The binder covers a largely helical surface of a DUF222 domain-containing protein from Actinomycetes, where arginines lie among nonpolar side chains, flanked by loops and short strands. It is a helical minibinder of 92 residues.

Target: MDVETVRAVADTVAELHDGLDTGEGISGPAARRVIKAAARATVFEGTTINAATARKLIASEDLMIYDNPQAFVLCHYKRAQALCHRDDVKDTPSLDHCVPGCGNIVRTDRHAAGLRNRADVLDKRAAHAPQPVGDRLRARAGKLRDLADAHDRTRIVSNQKVL

Starting binder: SRMRRFMRRVRRYKRRAERELNRAQRRGASAEEIEELREDLDFLEEIEDAEDFSEEELREMGRWMDRTPENPERRRYFRRLVRRLLYIKRNQ

The predicted pose of the binder on its target:
Amino acid sequence: MDVETVRAVADTVAELHDGLDTGEGISGPAARRVIKAAARATVFEGTTINAATARKLIASEDLMIYDNPQAFVLCHYKRAQALCHRDDVKDTPSLDHCVPGCGNIVRTDRHAAGLRNRADVLDKRAAHAPQPVGDRLRARAGKLRDLADAHDRTRIVSNQKVL
Amino acid sequence: SRMRRFMRRVRRYKRRAERELNRAQRRGASAEEIEELREDLDFLEEIEDAEDFSEEELREMGRWMDRTPENPERRRYFRRLVRRLLYIKRNQ
């Protein structure tokens, strides 16, 4: 794994930790284990991220959390649960092949807001599109809103900072 | 067939655009660049899904793609793909 990927993972972990501390909700099959992993990540608070520190972070395996903004999810990558590979199971996710049933998926409140914003864009585009294209765009917008609604119904929050 | 080869090419373009979007998001690209890449993916998806469109529907799609992207090079790119699809359907 190159230095840029390691830095991105470290940034994602830090952002998630900050979000959970301020009450951001998360959902998905990996949500509970990510809360536990984020709690351990507080041990790295204040550490300057360099190549050696980044390698230590990656070696933990419990902090392999990848942001997938295109799919509006985080991936808490566990090789055994990954559905994104065709051939051999790999040490890192194939983020351009993320599928909805994967046990590594986490969605955040920010992702749910992004889904709704994206749905609004698609609806506006549909208003000016030819009917068969507009119908598809509206259907896609509906699916995005359904995902955001499902997130809202199932989200959990970290209790560790709240008294 | 010509249609099968065309659709394989469209799917290849989609995968490339998906990777570019992911890279742009990771490096913190501007909101405009991100939206442009998302729009490219949307148009490629619509072209992929247009295999069953009539010739009239494809002409409407071509006009929509010729007026929607702000960048003239992007307009020409998507218009050419739709015109290629129309050509294939007319010569099946």

All structures and binding effects here are calculated, not observed. Each step makes replacements in the baseline, the best binder so far, and is compared with it.

## Step 1: R19E

Binder Arg19, in helix 1, only grazes target Asp96. Reversing its charge is predicted to be neutral, and the baseline stays. Glu19 finds no lasting partner, and the original contact was probably too marginal to matter here.

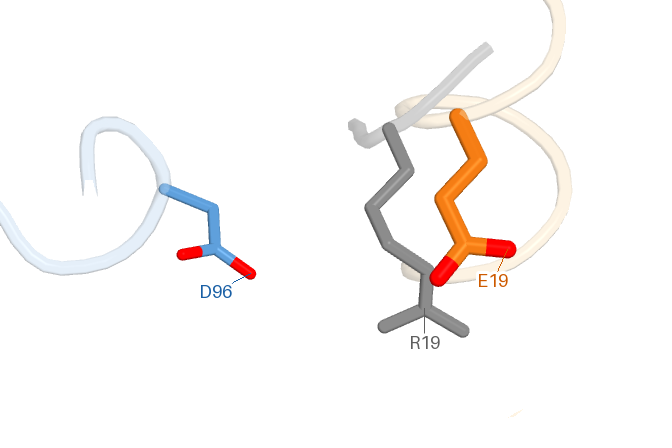
R19E beside target Asp96, with the old side chain gray, the new one orange and target residues blue. Each close-up shows one of several predicted models, with close polar atoms joined by dashes; some don't hold up in repeat predictions, and the text doesn't count them.

## Step 2: E18S+E60Y

Binder Glu18 in helix 1 rests against target Gln70, and Glu60 in helix 3 against target Pro130. The pair is predicted to be severely damaging. No reliable binding arrangement emerges, and the loss cannot be assigned to either replacement.

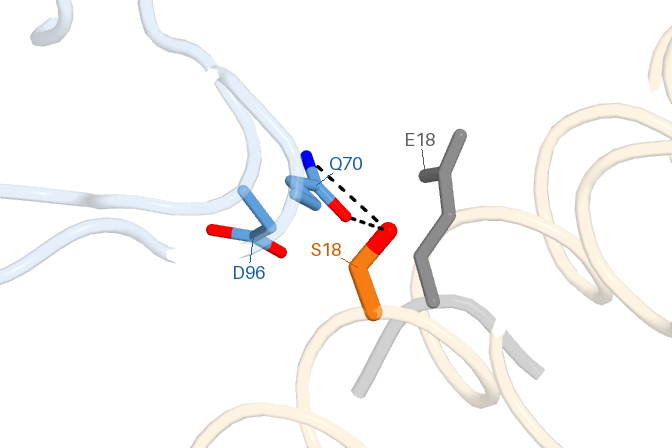
E18S with target Gln70 and Asp96.

## Step 3: M61F

Met61, in the binder's helix 3, lightly brushes target Pro130 and Val133. The calculation has no preference for phenylalanine, so methionine stays. The ring does settle against Val133, suggesting room for either nonpolar side chain.

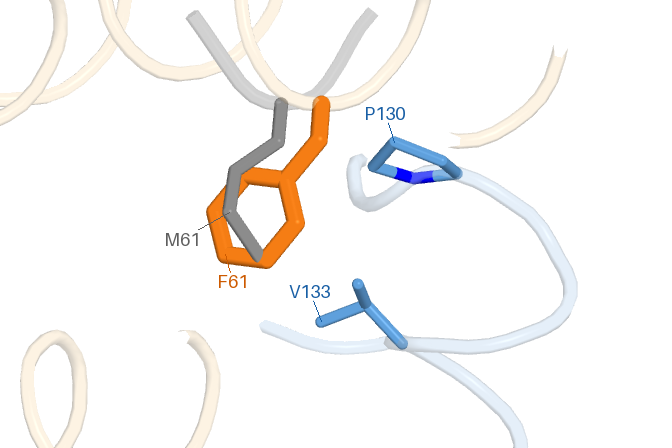
M61F with target Pro130 and Val133.

## Step 4: E60A

Binder Glu60, which leans on target Pro130, is now shortened on its own. The variant underperforms in silico and is dropped. The complex cannot be modelled with confidence, so the contacts offer no explanation.

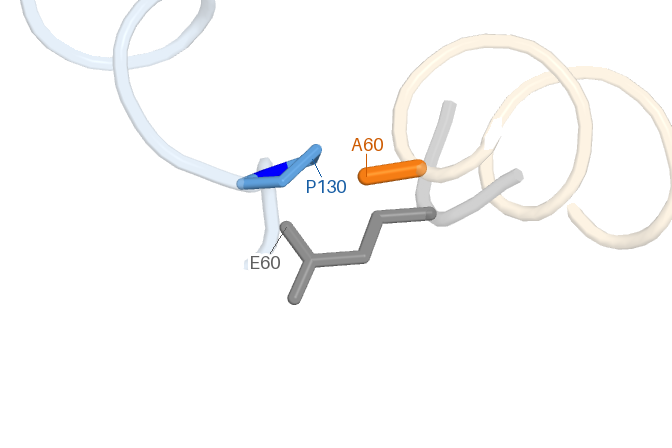
E60A with target Pro130.

## Step 5: D42W

Asp42, in the binder's helix 2, forms a salt bridge with target Arg118. Tryptophan is predicted to weaken binding greatly. There is no dependable model to inspect, but trading a carboxylate for a bulky ring among arginines plausibly sacrifices both charge pairing and fit.

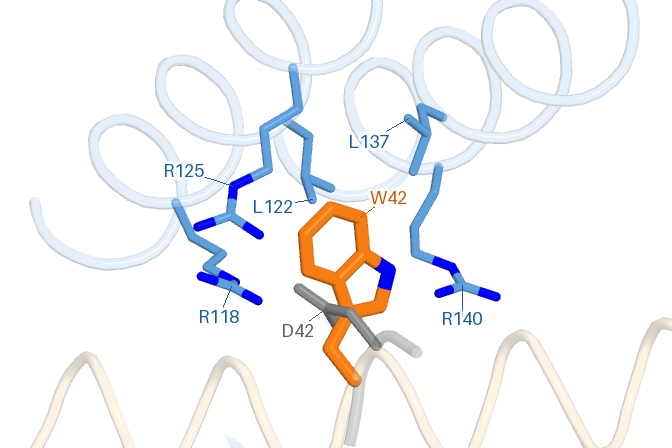
D42W with target Arg118, Leu122, Arg125, Leu137 and Arg140.

## Step 6: T68E

The binder's Thr68 sits in a loop, without persistent target contact. Glutamate is predicted to be beneficial and joins the baseline. It makes no lasting contact either, although binder Glu46 now meets target Arg125. The effect may be indirect, perhaps through added negative charge on an arginine-rich binder approaching a basic surface.

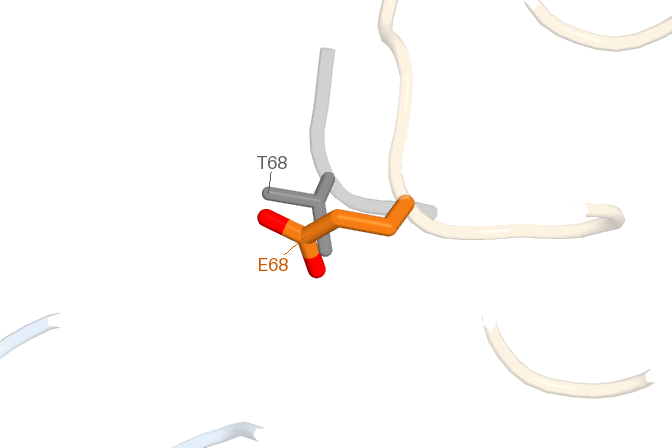
T68E, with no target residue near enough to be drawn.

## Step 7: E18A

In this baseline, binder Glu18 just reaches target Asp96. Alanine outperforms it in silico and is carried forward. Ala18 lies against target Gln70, while binder Asn22 gains contact with Pro69 and hydrogen bonds to the target's Asn68 and Gln70 backbone. Removing an acid near Asp96, while keeping a good helix former, probably lets helix 1 seat more closely.

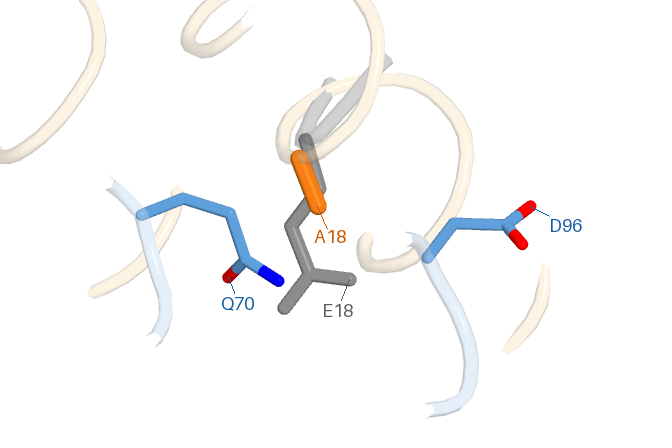
E18A with target Gln70 and Asp96.

## Step 8: N22Y

Binder Asn22 holds those hydrogen bonds and touches target Pro69 and Gln70. Tyrosine is disfavored by the calculation. The ring contacts target Pro69 and Leu95, but the hydrogen bonds vanish, as do binder Ala18's contact with Gln70 and binder Glu35's salt bridge to Arg118. The larger residue seems to unsettle its surroundings.

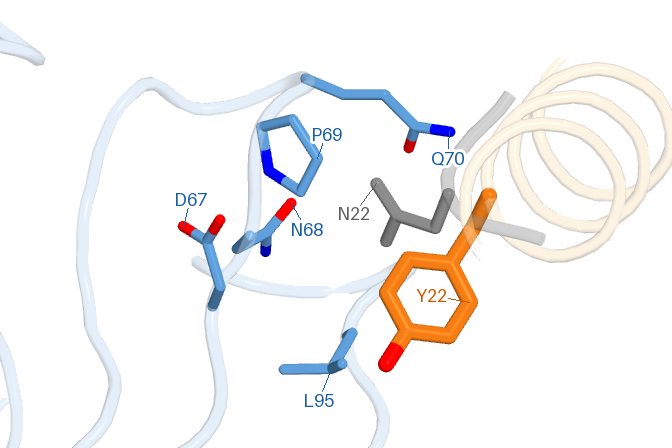
N22Y with target Asp67, Asn68, Pro69, Gln70 and Leu95.

## Step 9: N22Q+F53L

Binder Asn22 bonds to target Asn68 and Gln70, while Phe53, in a binder loop, covers target Pro132, Val133 and Arg136. Together the replacements are predicted to be strongly deleterious. Gln22 touches target Leu95 without the hydrogen bonds, Leu53 only skims Pro132 and Arg136, and binder Asp52 loses its salt bridge to Arg136. A longer amide and a smaller hydrophobe may both fit poorly, but their effects cannot be separated.

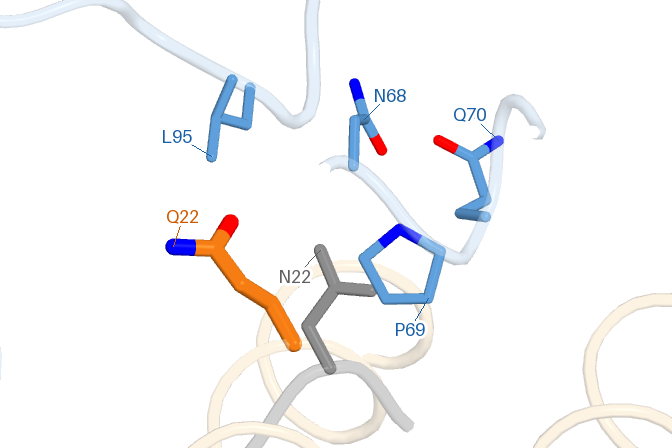
N22Q with target Asn68, Pro69, Gln70 and Leu95.

## Step 10: E46Y

Glu46, in the binder's helix 2, touches target Val133 and Leu137 and pairs with Arg140. Tyrosine is predicted to weaken binding, so it is not kept. It hydrogen bonds to target Arg125 and retains Leu137 but gives up Val133 and Arg140, and binder Asp49 loses its packing against Arg136. The ring may be too large for this spot.

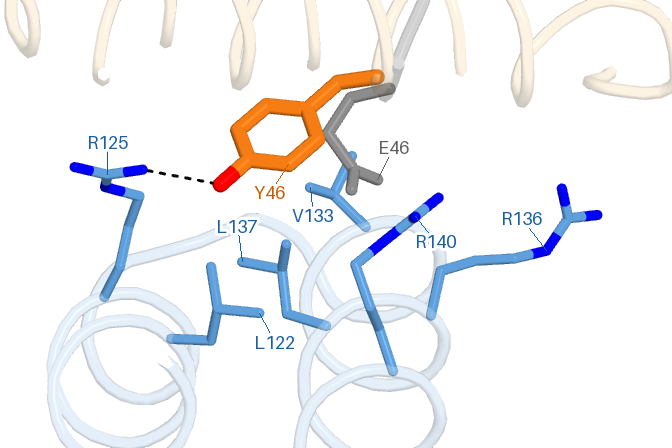
E46Y with target Leu122, Arg125, Val133, Arg136, Leu137 and Arg140.

## Step 11: N22F+D52Q

These replace binder Asn22, bonded to target Asn68 and Gln70, and the binder's loop residue Asp52, paired with target Arg136. The variant underperforms badly in silico. No trustworthy complex results. Phenylalanine's side chain cannot make the hydrogen bonds, and glutamine lacks the charge, so either could be responsible.

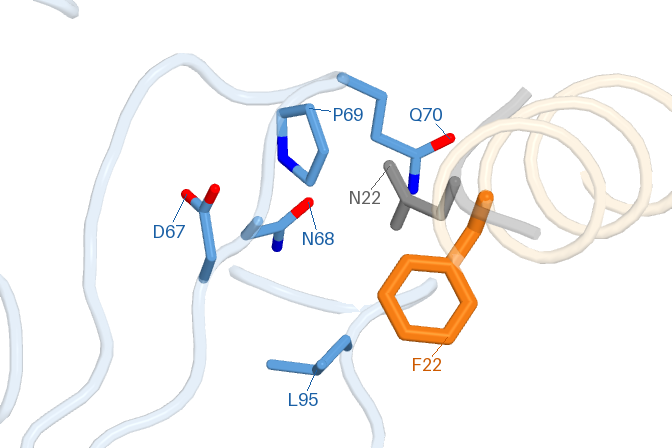
N22F with target Asp67, Asn68, Pro69, Gln70 and Leu95.

## Step 12: D49Q

Binder Asp49, in helix 2, lies against target Arg136 and shares a backbone hydrogen bond with it. Glutamine is predicted to be advantageous and enters the baseline. The contacts are unchanged and do not explain the gain. Glutamine's greater helix propensity is one possibility.

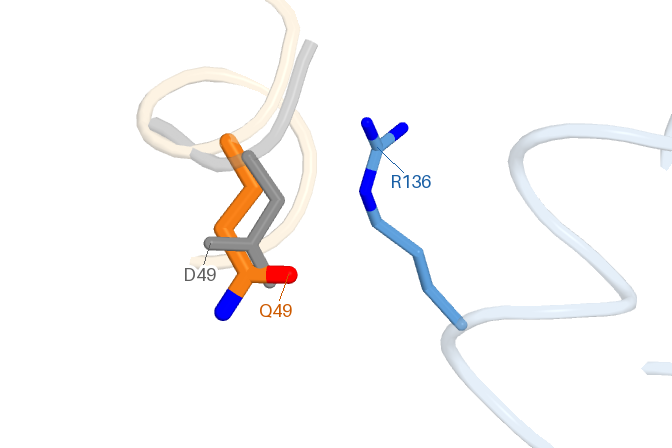
D49Q with target Arg136.

## Step 13: D42E+E46I

Binder Asp42 now pairs with target Arg118, Arg125 and Arg140, while binder Glu46 touches Val133 and Leu137 and also pairs with Arg140. The combination is predicted to strengthen binding and becomes the baseline. Glu42 keeps Arg118 and Arg125 and reaches Leu122, Ile46 keeps Val133 and Leu137, and binder Glu45 takes over Arg140. Acids facing arginines and a hydrophobe facing hydrophobes plausibly make a better match, though neither replacement can be credited alone.

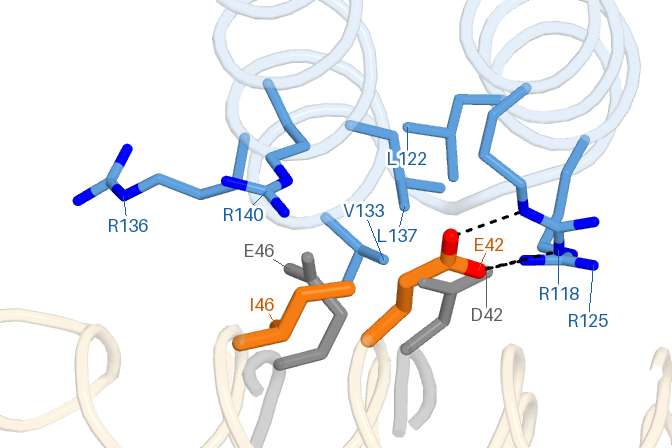
D42E+E46I with target Arg118, Leu122, Arg125, Val133, Arg136, Leu137 and Arg140.

## Step 14: E39Y

Binder Glu39, in helix 2, lies along target Arg125 and forms a salt bridge with it. Tyrosine is predicted to be tolerated without improvement, so glutamate stays. The ring preserves the contact but not the bridge, which may be dispensable because binder Glu42 also pairs with Arg125.

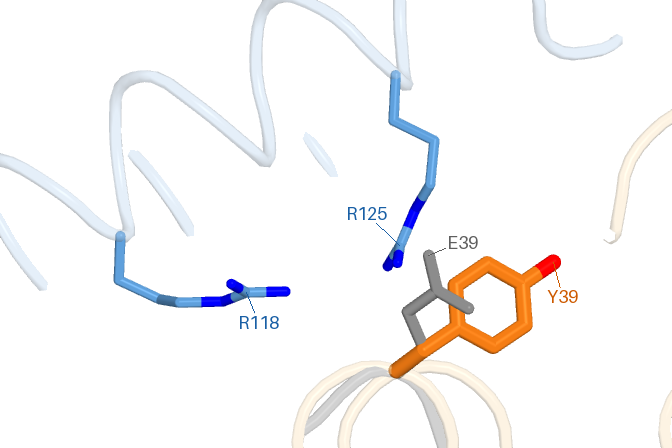
E39Y with target Arg118 and Arg125.

## Step 15: E60A

Binder Glu60 still rests on target Pro130, and alanine is tried again on the current baseline. This time the replacement is predicted to be neutral and is not adopted. Ala60 maintains the proline contact. The contrast with step 4 suggests that the effect depends on the rest of the interface, which may now be more forgiving.

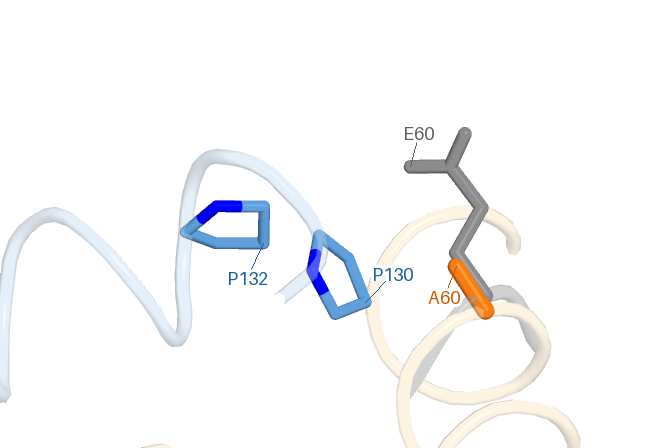
E60A with target Pro130 and Pro132.

## Step 16: E57W

Glu57, in the binder's helix 3, touches target Pro132. The calculation disfavors tryptophan, and the baseline stands. Trp57 hydrogen bonds to the Pro132 backbone and spreads over Pro132, Val133 and Arg136, so the added contacts do not account for the decline. It might crowd binder Phe53, which uses the same patch.

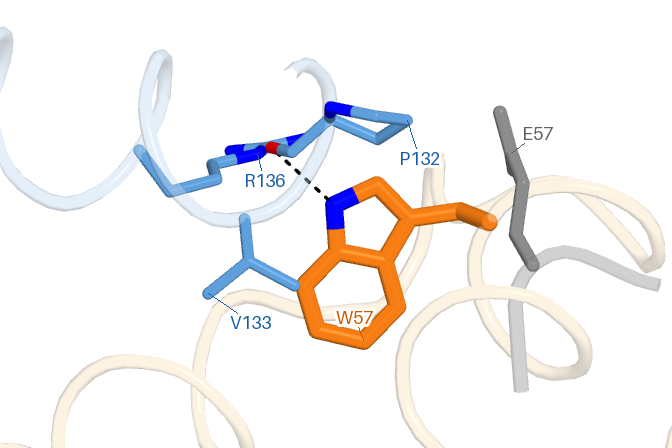
E57W with target Pro132, Val133 and Arg136.

## The resulting binder

The best design carries E18A+D42E+E46I+D49Q+T68E. It far outperforms the starting binder in silico, and its interface is modelled with confidence.

Final binder: SRMRRFMRRVRRYKRRAARELNRAQRRGASAEEIEELREDLEFLEIIEQAEDFSEEELREMGRWMDREPENPERRRYFRRLVRRLLYIKRNQ

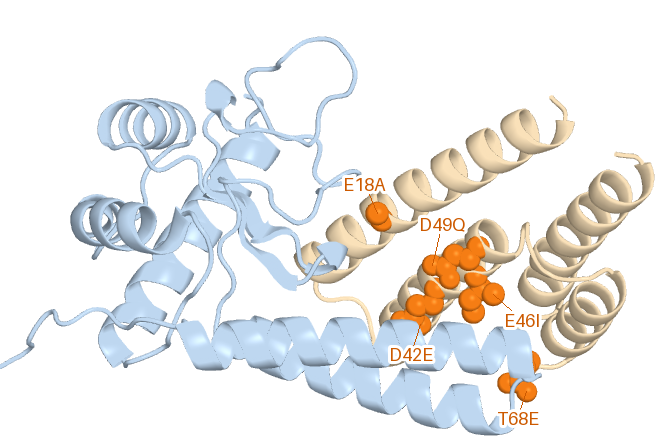
The whole final complex, with the target pale blue, the binder pale orange and side chains that differ from the start as orange spheres.

Against the target's Asn68 to Gln70 stretch, the predictions favor a compact helix 1 face, with alanine at binder position 18 and a hydrogen-bonding asparagine at 22. Every variant replacing that asparagine fares worse, though only tyrosine is tested alone.

For target Arg118, Arg125 and Arg140, they favor acids along helix 2, with binder Glu42 central and Glu35, Glu39 and Glu45 around it. Target Arg136 is met by the binder's neutral Gln49 and acidic Asp52. Away from the interface, glutamate is preferred to threonine at binder position 68.

The nonpolar target patch from Ala129 to Leu137 is covered in the model by binder Ile46, Phe53, Met61 and Trp64, the last never varied. The predictions argue against adding bulk merely to gain contact: the aromatic replacements tried at binder positions 22, 42, 46 and 57 are disfavored, and those at 39 and 61 bring no advantage.